The target is a DUF1540 domain-containing protein from Eubacteriales.

Target sequence: MTSLQCDVKNCANFRDGCCCRPSIQVEGCTARGCDQTYCSSFQEKDGAFSNSCSCSVPNTALEIRCTAGNCVHQKNNACTASMISVCGSTACRKDETECASFSLN

Starting antibody Fv, with VH and VL each numbered sequentially: VH: EVQLVESGGDLVKPGGSLKLSCAASGFTFSLYNMSWVRQTPDKRLEWVATIKNYESSTYYPDSVKGRFTISRDNAKNTLYLQMSSLKSEDSAMYYCARIDSGNRIYLDYWGQGTLVTVSA VL: DIVMTQSPSSLTVTAGEKVTMSCTSSQSLLNFGKGKNRLTWYQQKPGQPPKVLIYWASTRESGVPDRFTGSGSGTDFTLTISSVQAEDLAVYYCQNYQNQRITFGGGTKLELK

Predicted structure:
């Protein structure tokens, strides 16, 4: 379990700097910088019911699955960091997000 | 030694098209995100396009979206910018730039630029 | 999009003087994952492409003289040259890279008397 801070306000799973999912997937199998990673669990708010988020309690910690094998925190397709940040405050697409805690081996 | 060499800048009429190239050497090109940045005559720098080391992800400011297409050929170590529907405000020196592969997140190497002039 | 505003647009100083220029952003540039501001300063000498001076608002790039100091956090940033030398004649740009988008300030031109 890893603490997550997320600023991706346009994600349907976003609530108050946290994520409502029990787990997320970070992609970046060839990444050598944080801007070569992204949260593939991102879902853009489509505007229809952004005010009716079904998530009642955001998770302060969750499972982080990760393909970024060049990151010091990744082992066995999972993040081993105690805390990470996902950024993308104006993202409209998943590839506009990133794992800001990515650290190259 | 990292080198980026732009080419293809020319004088074109409004509404015209032009394709810029950037030849990269001295590094493993396929590992880096790449950008085009232009400098207008008033010396303002303006980001034009970014492409990730995977060609499927591209990014543009609204000023060029729909008119410009960034692409890359990793086998040829070459970055491209296809420009169409050119306007006078597109007149600039166009730089090819490499995005740092660490967590520093800046444009660490720039070419010398290629000049694009759009006038009647 | 984040708007980057630099001031002043131009400075004329005597060699050896201390110079301060500012960059403000329309949104915080603090990366809360690492506590680092995503603010880069570039120097562009006449006839050359821009070159990185300072990254993360305050960290000097390798080979940059100690007289260059970056400071600030959040939305307000400063580049200081403690004793201007002739080779410092250039335009200085601040730049942010967030959300896969890159924005530059308008530049500050440094001239010597």
């Amino acid at each position: 379990m890893t603490s997550l801070q997320c600023d991706v306000k346009n994600c349907a799973n976003f609530r108050d700097g946290c994520c409502c999912r029990p787990s997320i997937q970070v992609e970046g199998c060839t990444a050598r910088g944080c801007d070569q990673t992204y949260c593939s669990s991102f879902q853009e708010k489509d505007g229809a019911f952004s005010n009716s988020c079904s998530c009642s309690v955001p998770n302060t910690a969750l499972e982080i699955r990760c393909t970024a094998g060049n990151c010091v925190h990744q082992k066995n397709n999972a993040c081993t960091a105690s805390m990470i940040s996902v950024c993308g405050s104006t993202a409209c697409r998943k590839d506009e997000t990133e794992c800001a805690s990515f650290s190259l081996n | 030694e990292v080198q980026l060499v732009e080419s293809g800048g020319d004088l074109v009429k409004p509404g015209g098209s032009l394709k810029l190239s950037c030849a990269a050497s001295g590094f493993t090109f396929s590992l880096y995100n790449m950008s085009w940045v232009r400098q207008t005559p008033d010396k303002r720098l303006e980001w034009v396009a970014t492409i990730k080391n995977y060609e499927s992800s591209t990014y543009y400011p609204d000023s060029v979206k729909g008119r410009f297409t960034i692409s890359r050929d990793n086998a040829k170590n070459t970055l491209y910018l296809q420009m169409s529907s050119l306007k006078s405000e597109d007149s600039a020196m166009y730089y090819c730039a490499r995005i740092d592969s660490g967590n520093r997140i800046y444009l660490d190497y720039w070419g010398q630029g290629t000049l694009v002039t759009v006038s009647a | 999009d984040i708007v980057m505003t630099q001031s002043p647009s131009s400075l004329t100083v005597t060699a050896g003087e201390k110079v301060t220029m500012s960059c403000t952003s329309s949104q915080s540039l603090l990366n809360f994952g690492k506590g680092k501001n995503r603010l880069t300063w570039y120097q562009q000498k006449p006839g050359q492409p821009p070159k990185v001076l300072i990254y993360w608002a305050s960290t000097r790039e390798s080979g940059v003289p100690d007289r260059f100091t970056g400071s600030g956090s959040g939305t307000d940033f400063t580049l200081t040259i403690s004793s201007v030398q002739a080779e410092d004649l250039a335009v200085y740009y601040c730049q942010n890279y967030q959300n896969q988008r890159i924005t530059f300030g308008g530049g500050t031109k440094l001239e010597l008397k």

Every structure and outcome here is a computer prediction, with nothing measured at the bench.

Our first candidate has phenylalanine in place of VH Leu31 and tryptophan in place of VL Tyr97. It scores far below the starting design. Leu31, in CDR-H1, originally lies against target Arg32, while Tyr97, in CDR-L3, hydrogen-bonds to target Asp35. The variant has no reliable modelled pose. Tryptophan is bulkier and lacks tyrosine's hydroxyl, a plausible problem, but either substitution could be responsible.

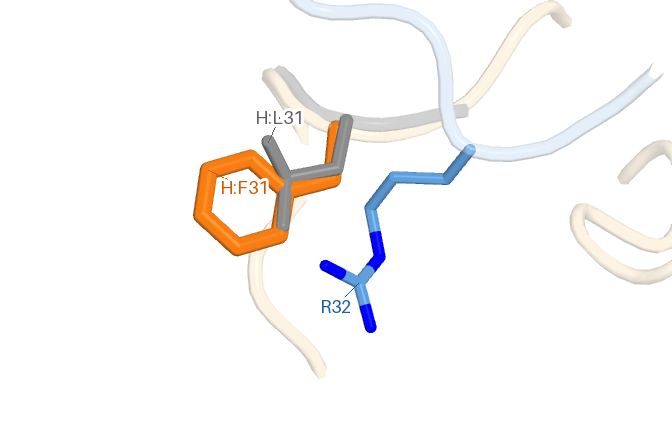
Phenylalanine in place of VH Leu31 beside target Arg32, with the old side chain gray, the new one orange and the target's residues blue. The close-ups each come from a single predicted structure, whose polar contacts are dashed; the text counts only contacts that most of the models share.

Next, in CDR-H2, we have histidine in place of VH Lys52 and arginine in place of VH Ser57. The modelled interaction gets much weaker. Lys52 had been hydrogen-bonding to the backbone of target Asp35 and Asp95, and Ser57 to Asp95 itself. Now no convincing complex emerges. Histidine may lack the reach, or arginine may crowd a spot that suits something small.

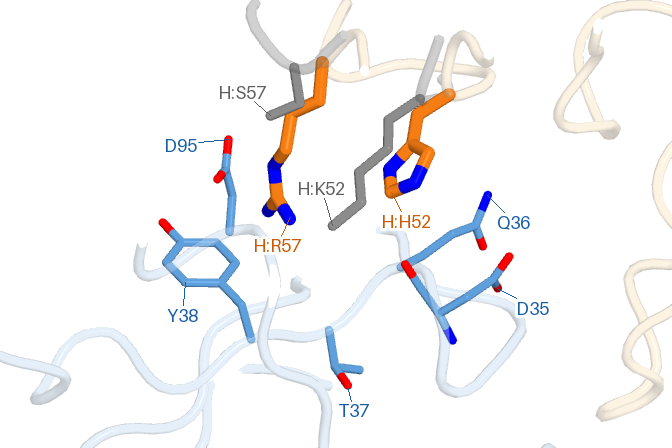
Histidine in place of VH Lys52 and arginine in place of VH Ser57, with target Asp35, Gln36, Thr37, Tyr38 and Asp95.

Now take isoleucine in place of VL Phe32, in CDR-L1. This is predicted to impair binding severely. The phenyl ring covers target Gln5, Cys6, Asp7 and Ser85, a patch made largely of strand residues, and without it the antibody cannot be placed with confidence. In this setting, the broad, flat side chain seems to matter.

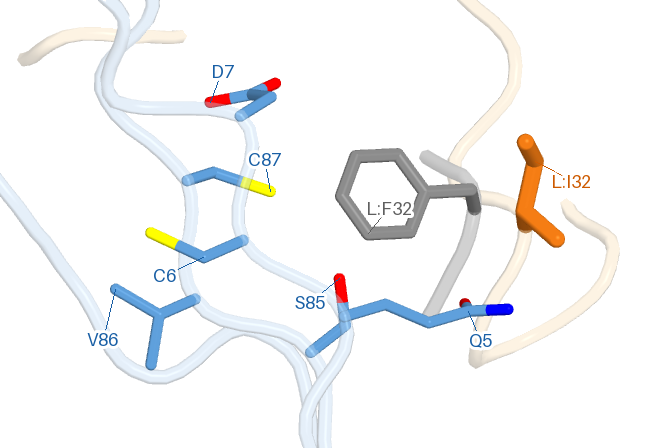
Isoleucine in place of VL Phe32, near target Gln5, Cys6, Asp7 and Ser85.

The next candidate carries tyrosine in place of VH Leu31. It scores above the starting design and becomes the running best. Like leucine, tyrosine rests against target Arg32 and makes a backbone hydrogen bond to Gln36; elsewhere, VL Phe32 loses touch with target Ser85. The contacts do not explain the gain, though an aromatic face can be a good partner for arginine. Since a ring is welcome here, suspicion for our first result shifts toward the VL tryptophan.

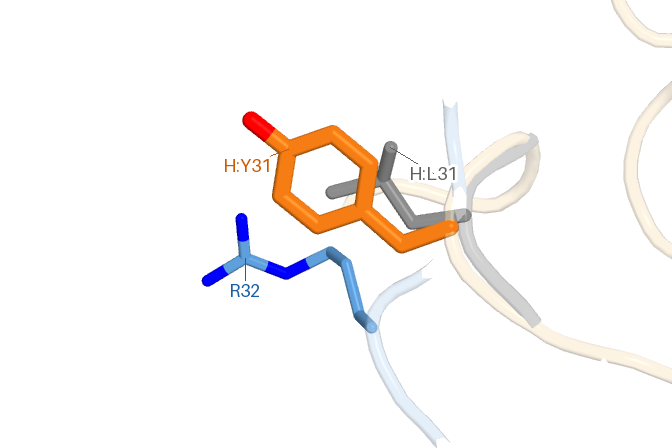
Tyrosine in place of VH Leu31, beside target Arg32.

With VH Tyr31 carried forward, we again put isoleucine in place of VL Phe32. The modelled interaction gets weaker. Phenylalanine sits against target Gln5, Cys6 and Asp7, whereas isoleucine only grazes Gln5 and Ser85. The smaller, branched side chain apparently leaves this patch poorly covered.

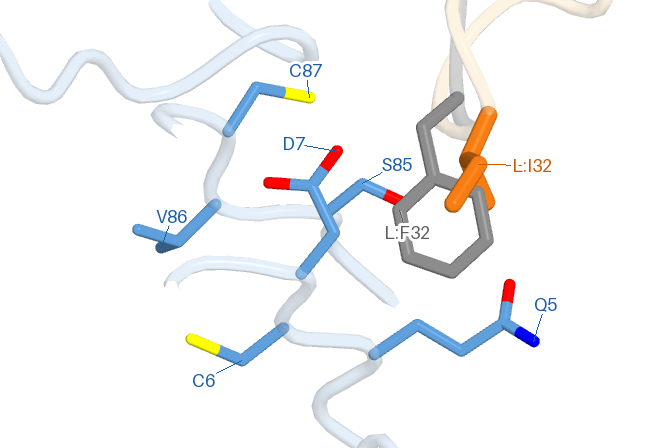
Isoleucine in place of VL Phe32, with target Gln5, Cys6, Asp7 and Ser85.

Then come leucine in place of VH Tyr106, serine in place of VL Asn99 and lysine in place of VL Gln100. The candidate scores level with the running best, which stays. Neither residue at VH 106 holds a lasting target contact. In CDR-L3, serine keeps a hydrogen bond to target Thr90 but shifts from Gly88 and Ser89 toward Ala91, while VL Gln98 picks up a bond to Ser89. Lysine exchanges a bond to the target's Asp35 backbone for bonds to the Asp95 and Thr97 backbone. The contacts are rearranged with no net benefit.

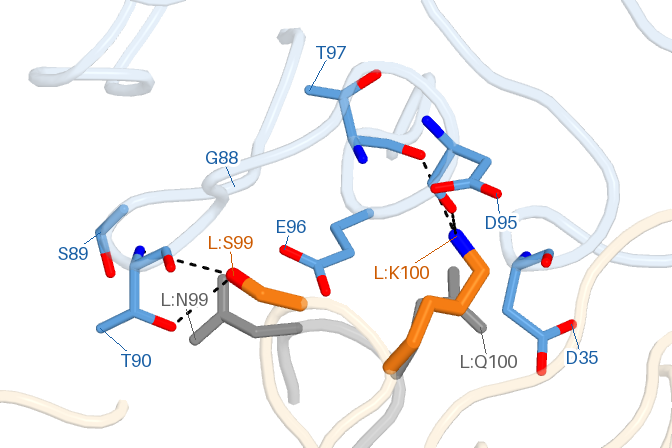
Serine in place of VL Asn99 and lysine in place of VL Gln100, with target Asp35, Gly88 to Thr90 and Asp95 to Thr97.

Back in CDR-H2, consider tryptophan in place of VH Tyr54. Predicted binding is essentially unchanged, and tyrosine stays. The old ring leans on target Thr30, and the new one on Gly28 and Tyr38. One resting place for an aromatic appears about as good as the other.

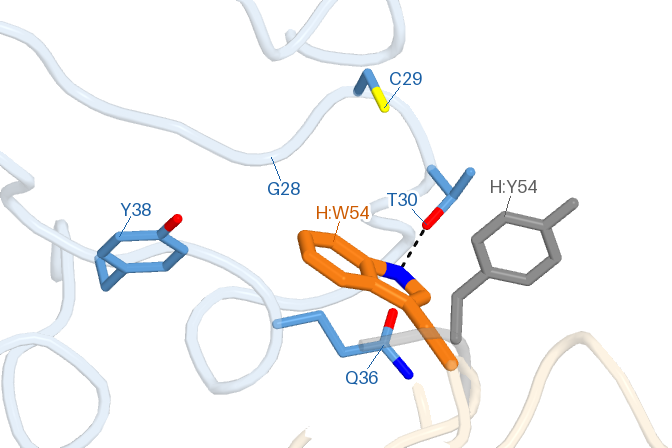
Tryptophan in place of VH Tyr54, among target Gly28, Thr30 and Tyr38.

Now we pair aspartate in place of VH Tyr54 with isoleucine in place of VL Phe32. This scores far below the running best. The rings had covered target Thr30 and the Gln5 to Asp7 stretch, respectively, and the variant finds no dependable pose. Isoleucine alone costs less on this background, so putting a small, charged group at VH 54 probably adds to the damage.

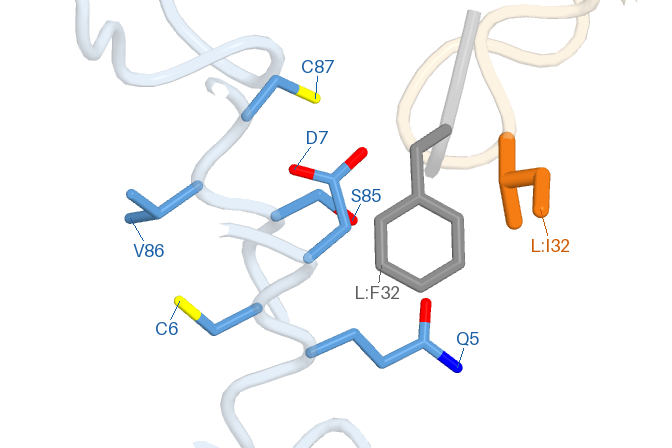
Isoleucine in place of VL Phe32, laid onto the earlier design's pose, near target Gln5, Cys6, Asp7 and Ser85.

Another candidate has aspartate in place of VH Ser101 and phenylalanine in place of VL Gly33. Together they are predicted to impair binding greatly. Ser101, in CDR-H3, had a backbone-to-backbone hydrogen bond with target Gly33, and the VL glycine only brushed target Gln5 and Ser85. The new arrangement is too uncertain to read. Added charge or lost glycine flexibility might disturb these loops, but we cannot separate the two.

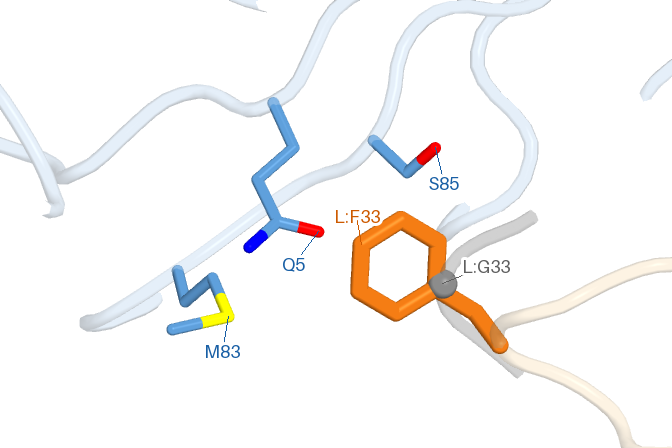
Phenylalanine in place of VL Gly33, near target Gln5, Met83 and Ser85.

We move to arginine in place of VH Ser57, glycine in place of VH Asn103 and lysine in place of VL Tyr97. The modelled interaction becomes far weaker. Ser57 had bonded to target Asp95, Asn103 to the backbone of Cys34 and Phe102, and Tyr97 to Asp35. No trustworthy pose remains. Offering positive charges to the target's aspartates is evidently not enough, at least when Asn103's side chain goes too.

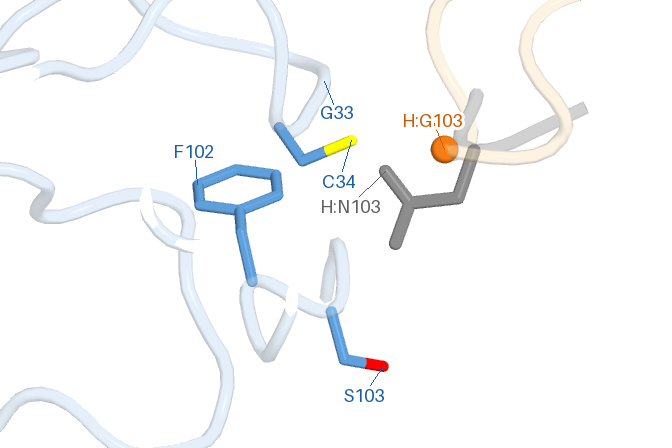
Glycine in place of VH Asn103, with target Gly33, Cys34, Phe102 and Ser103.

Here is lysine in place of VL Gln100, on its own. It scores about the same as the running best and is not kept. Lysine retains the contact with target Glu96, lies against Asp35, and again trades the Asp35 backbone bond for bonds to the Asp95 and Thr97 backbone. Meanwhile VH Tyr59 comes away from target Arg93. Despite the acidic surroundings, no salt bridge appears, and the exchanges seem to cancel.

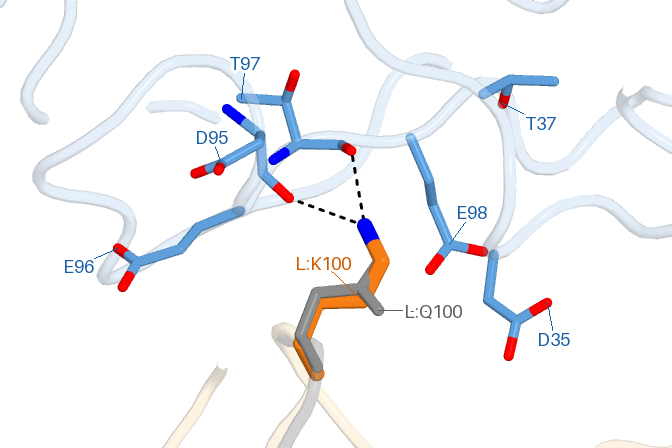
Lysine in place of VL Gln100, with target Asp35 and Asp95 to Glu98.

Next are leucine in place of VH Ile105 and serine in place of VL Asn99. The modelled interaction gets stronger, and both enter the running best. Leucine, in CDR-H3, covers target Cys34 and Asp35 just as isoleucine does. Serine keeps asparagine's contacts with target Gly88, Ser89 and Thr90, and now also nestles against Thr90 and bonds to its backbone. VL Gln98 gains a bond to target Ser89. A shorter side chain may let the loops settle closer, but serine's earlier appearance brought no gain, so we cannot credit it alone.

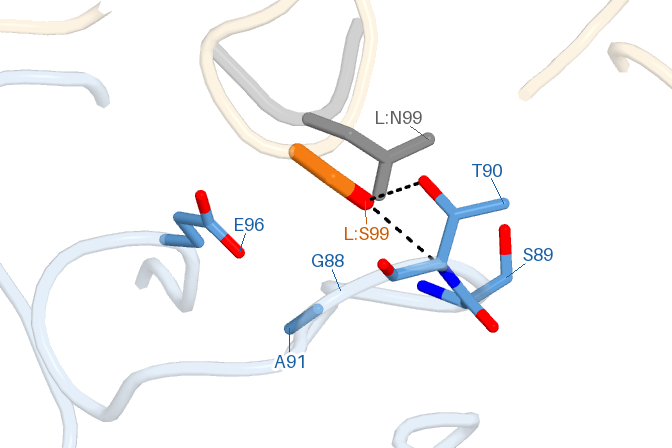
Serine in place of VL Asn99, beside target Gly88, Ser89, Thr90 and Ala91.

On that background, we put glutamine in place of VL Asn31, isoleucine in place of VL Phe32 and glutamate in place of VL Gln98. The combination is predicted to improve binding, and all of it is carried forward. The longer Gln31 rests on target Cys87 and Ala100, which asparagine hardly reached. Ile32 gives up target Cys6, holds Gln5 and Asp7, and uses its backbone to hydrogen-bond with Ser85. Glu98 keeps the bond to target Ser89 and adds one to its backbone, though it sits near the similarly charged Asp7. VL Gln27 also bonds to target Ser89, and VL Ser99 meets Ala91.

So a substitution that hurts alone can belong to a stronger combination. The altered neighbours may seat isoleucine differently, or simply outweigh its cost.

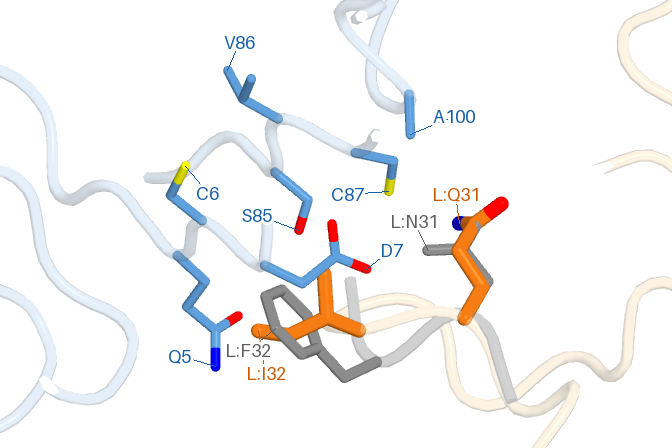
Glutamine in place of VL Asn31 and isoleucine in place of VL Phe32, with target Gln5, Asp7, Ser85, Cys87 and Ala100.

Returning to CDR-H2, we have serine in place of VH Asn53. The modelled interaction holds steady, and asparagine remains. Packing against target Gln36 gives way to a hydrogen bond with it, while VL Glu98 settles against target Ser89. Either small polar residue seems to serve.

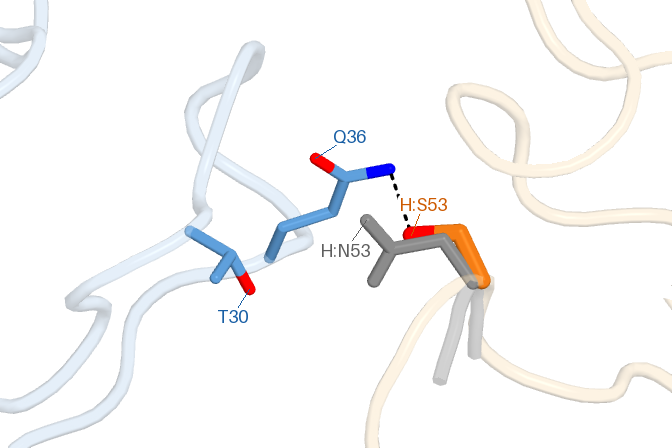
Serine in place of VH Asn53, near target Thr30 and Gln36.

Now come glutamate in place of VH Asn53, asparagine in place of VL Arg38 and arginine in place of VL Ser99. The candidate scores far below the running best. Asn53 had touched target Gln36, Arg38 had a salt bridge to target Glu98, and Ser99 fitted closely along target Gly88 to Ala91. The variant's placement is unresolved. Removing the salt bridge and forcing a long side chain into serine's space are both plausible causes.

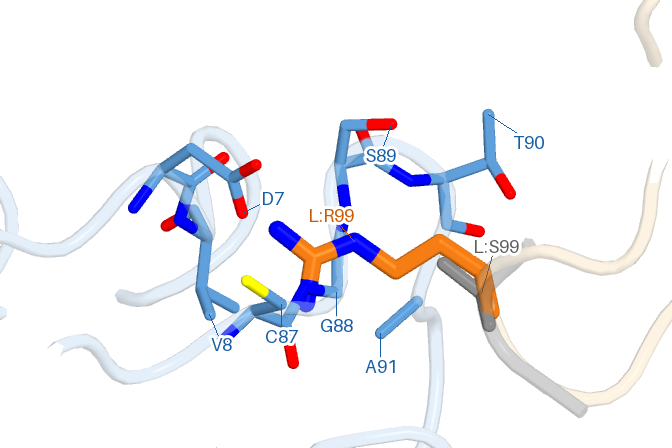
Arginine in place of VL Ser99, laid onto the earlier design's pose, with target Asp7 and Cys87 to Ala91.

Consider arginine in place of VL Lys34, with serine in place of VL Tyr97. Predicted binding is sharply impaired. Arginine bonds to the backbone of target Ala100 and Phe102, where lysine only skimmed Ala100, and VH Lys52 gains bonds to the target's Asp35 and Asp95 backbone. But serine loses tyrosine's hold on Asp35. VH Asn33 also loses the Asp35 backbone, VL Gln31 loses target Cys87, and VL Glu98 loses the target's Ser89 backbone. The new bonds apparently cannot make up for this wider loosening.

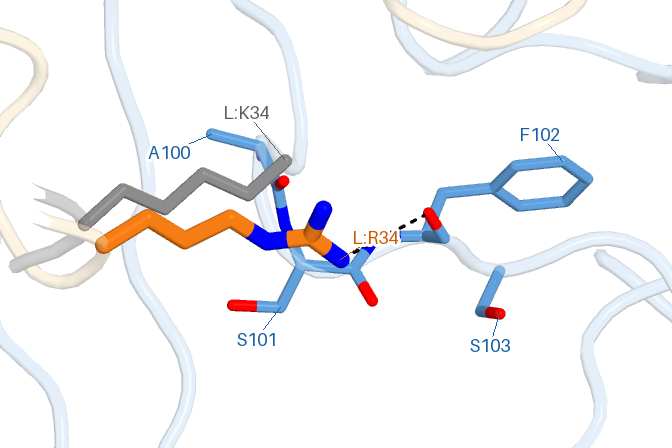
Arginine in place of VL Lys34, beside target Ala100 to Ser103.

Then we have serine in place of VH Leu105, leucine in place of VL Tyr97 and asparagine in place of VL Arg101. The modelled interaction weakens drastically. Leu105 and Tyr97 had both pressed against target Asp35, while Arg101 made only glancing contact with Glu96. No credible pose is found, perhaps because Asp35 loses both close packing and a hydrogen-bond partner.

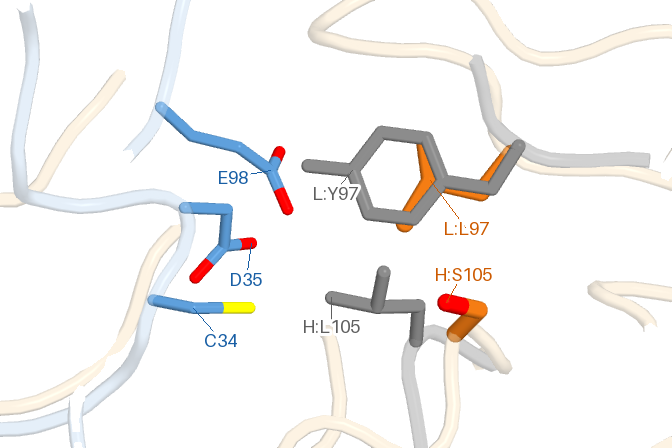
Serine in place of VH Leu105 and leucine in place of VL Tyr97, laid onto the earlier design's pose, with target Cys34, Asp35 and Glu98.

Now take valine in place of VH Ser57. It scores on a par with the running best, so serine stays. Valine still sits against Asp95, in a target helix, but cannot hydrogen-bond to it. That bond looks dispensable, or is offset by valine's packing.

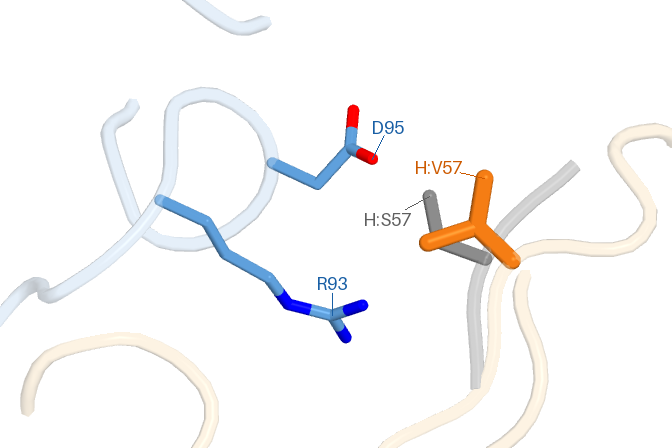
Valine in place of VH Ser57, near target Arg93 and Asp95.

The best design overall therefore combines VH Tyr31 and Leu105 with VL Gln31, Ile32, Glu98 and Ser99. It scores far above the starting design, with a confidently predicted interface.

Final sequence: VH: EVQLVESGGDLVKPGGSLKLSCAASGFTFSYYNMSWVRQTPDKRLEWVATIKNYESSTYYPDSVKGRFTISRDNAKNTLYLQMSSLKSEDSAMYYCARIDSGNRLYLDYWGQGTLVTVSA VL: DIVMTQSPSSLTVTAGEKVTMSCTSSQSLLQIGKGKNRLTWYQQKPGQPPKVLIYWASTRESGVPDRFTGSGSGTDFTLTISSVQAEDLAVYYCQNYESQRITFGGGTKLELK

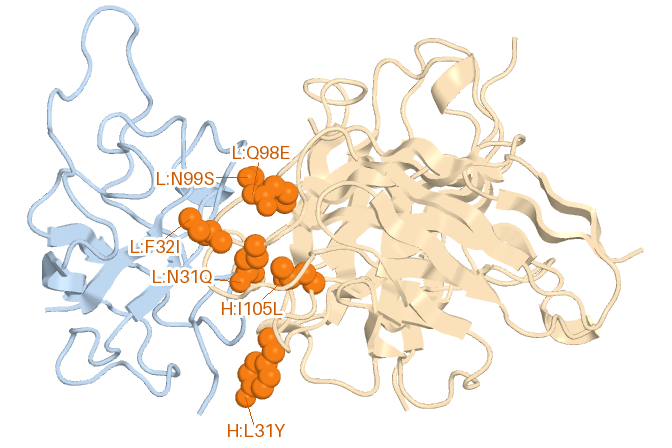
The whole final complex, with the target pale blue, the antibody pale orange and the side chains that differ from the start as orange spheres.

What does this target want? The predictions favor surrounding its Asp35 with hydrogen-bond partners and close packing, supplied by VH Asn33 and Leu105 and VL Tyr97 and Gln100. They favor tyrosine at VH 31 against target Arg32, an aromatic at VH 54, and a compact residue at VH 57 beside target Asp95. The best model also keeps VH Tyr59 against target Arg93, Asp95 and Glu96, VH Asn103 bonded to the target backbone, and VL Arg38 paired with target Glu98.

Along the target's Gly88 to Ala91 loop, the predictions favor small polar side chains at VL 99, with hydrogen-bonding neighbours. Against target Gln5 and Asp7, they favor phenylalanine at VL 32, unless isoleucine comes with the accompanying changes, including VL Gln31 and Glu98.

The chief thing to avoid is replacing VL Tyr97: every candidate that does so scores far lower, although each carries other substitutions too. The same caution and caveat apply to arginine at VH 57 or VL 99. On this surface, the predictions favor close fit and well-placed hydrogen bonds over simply adding positive charge.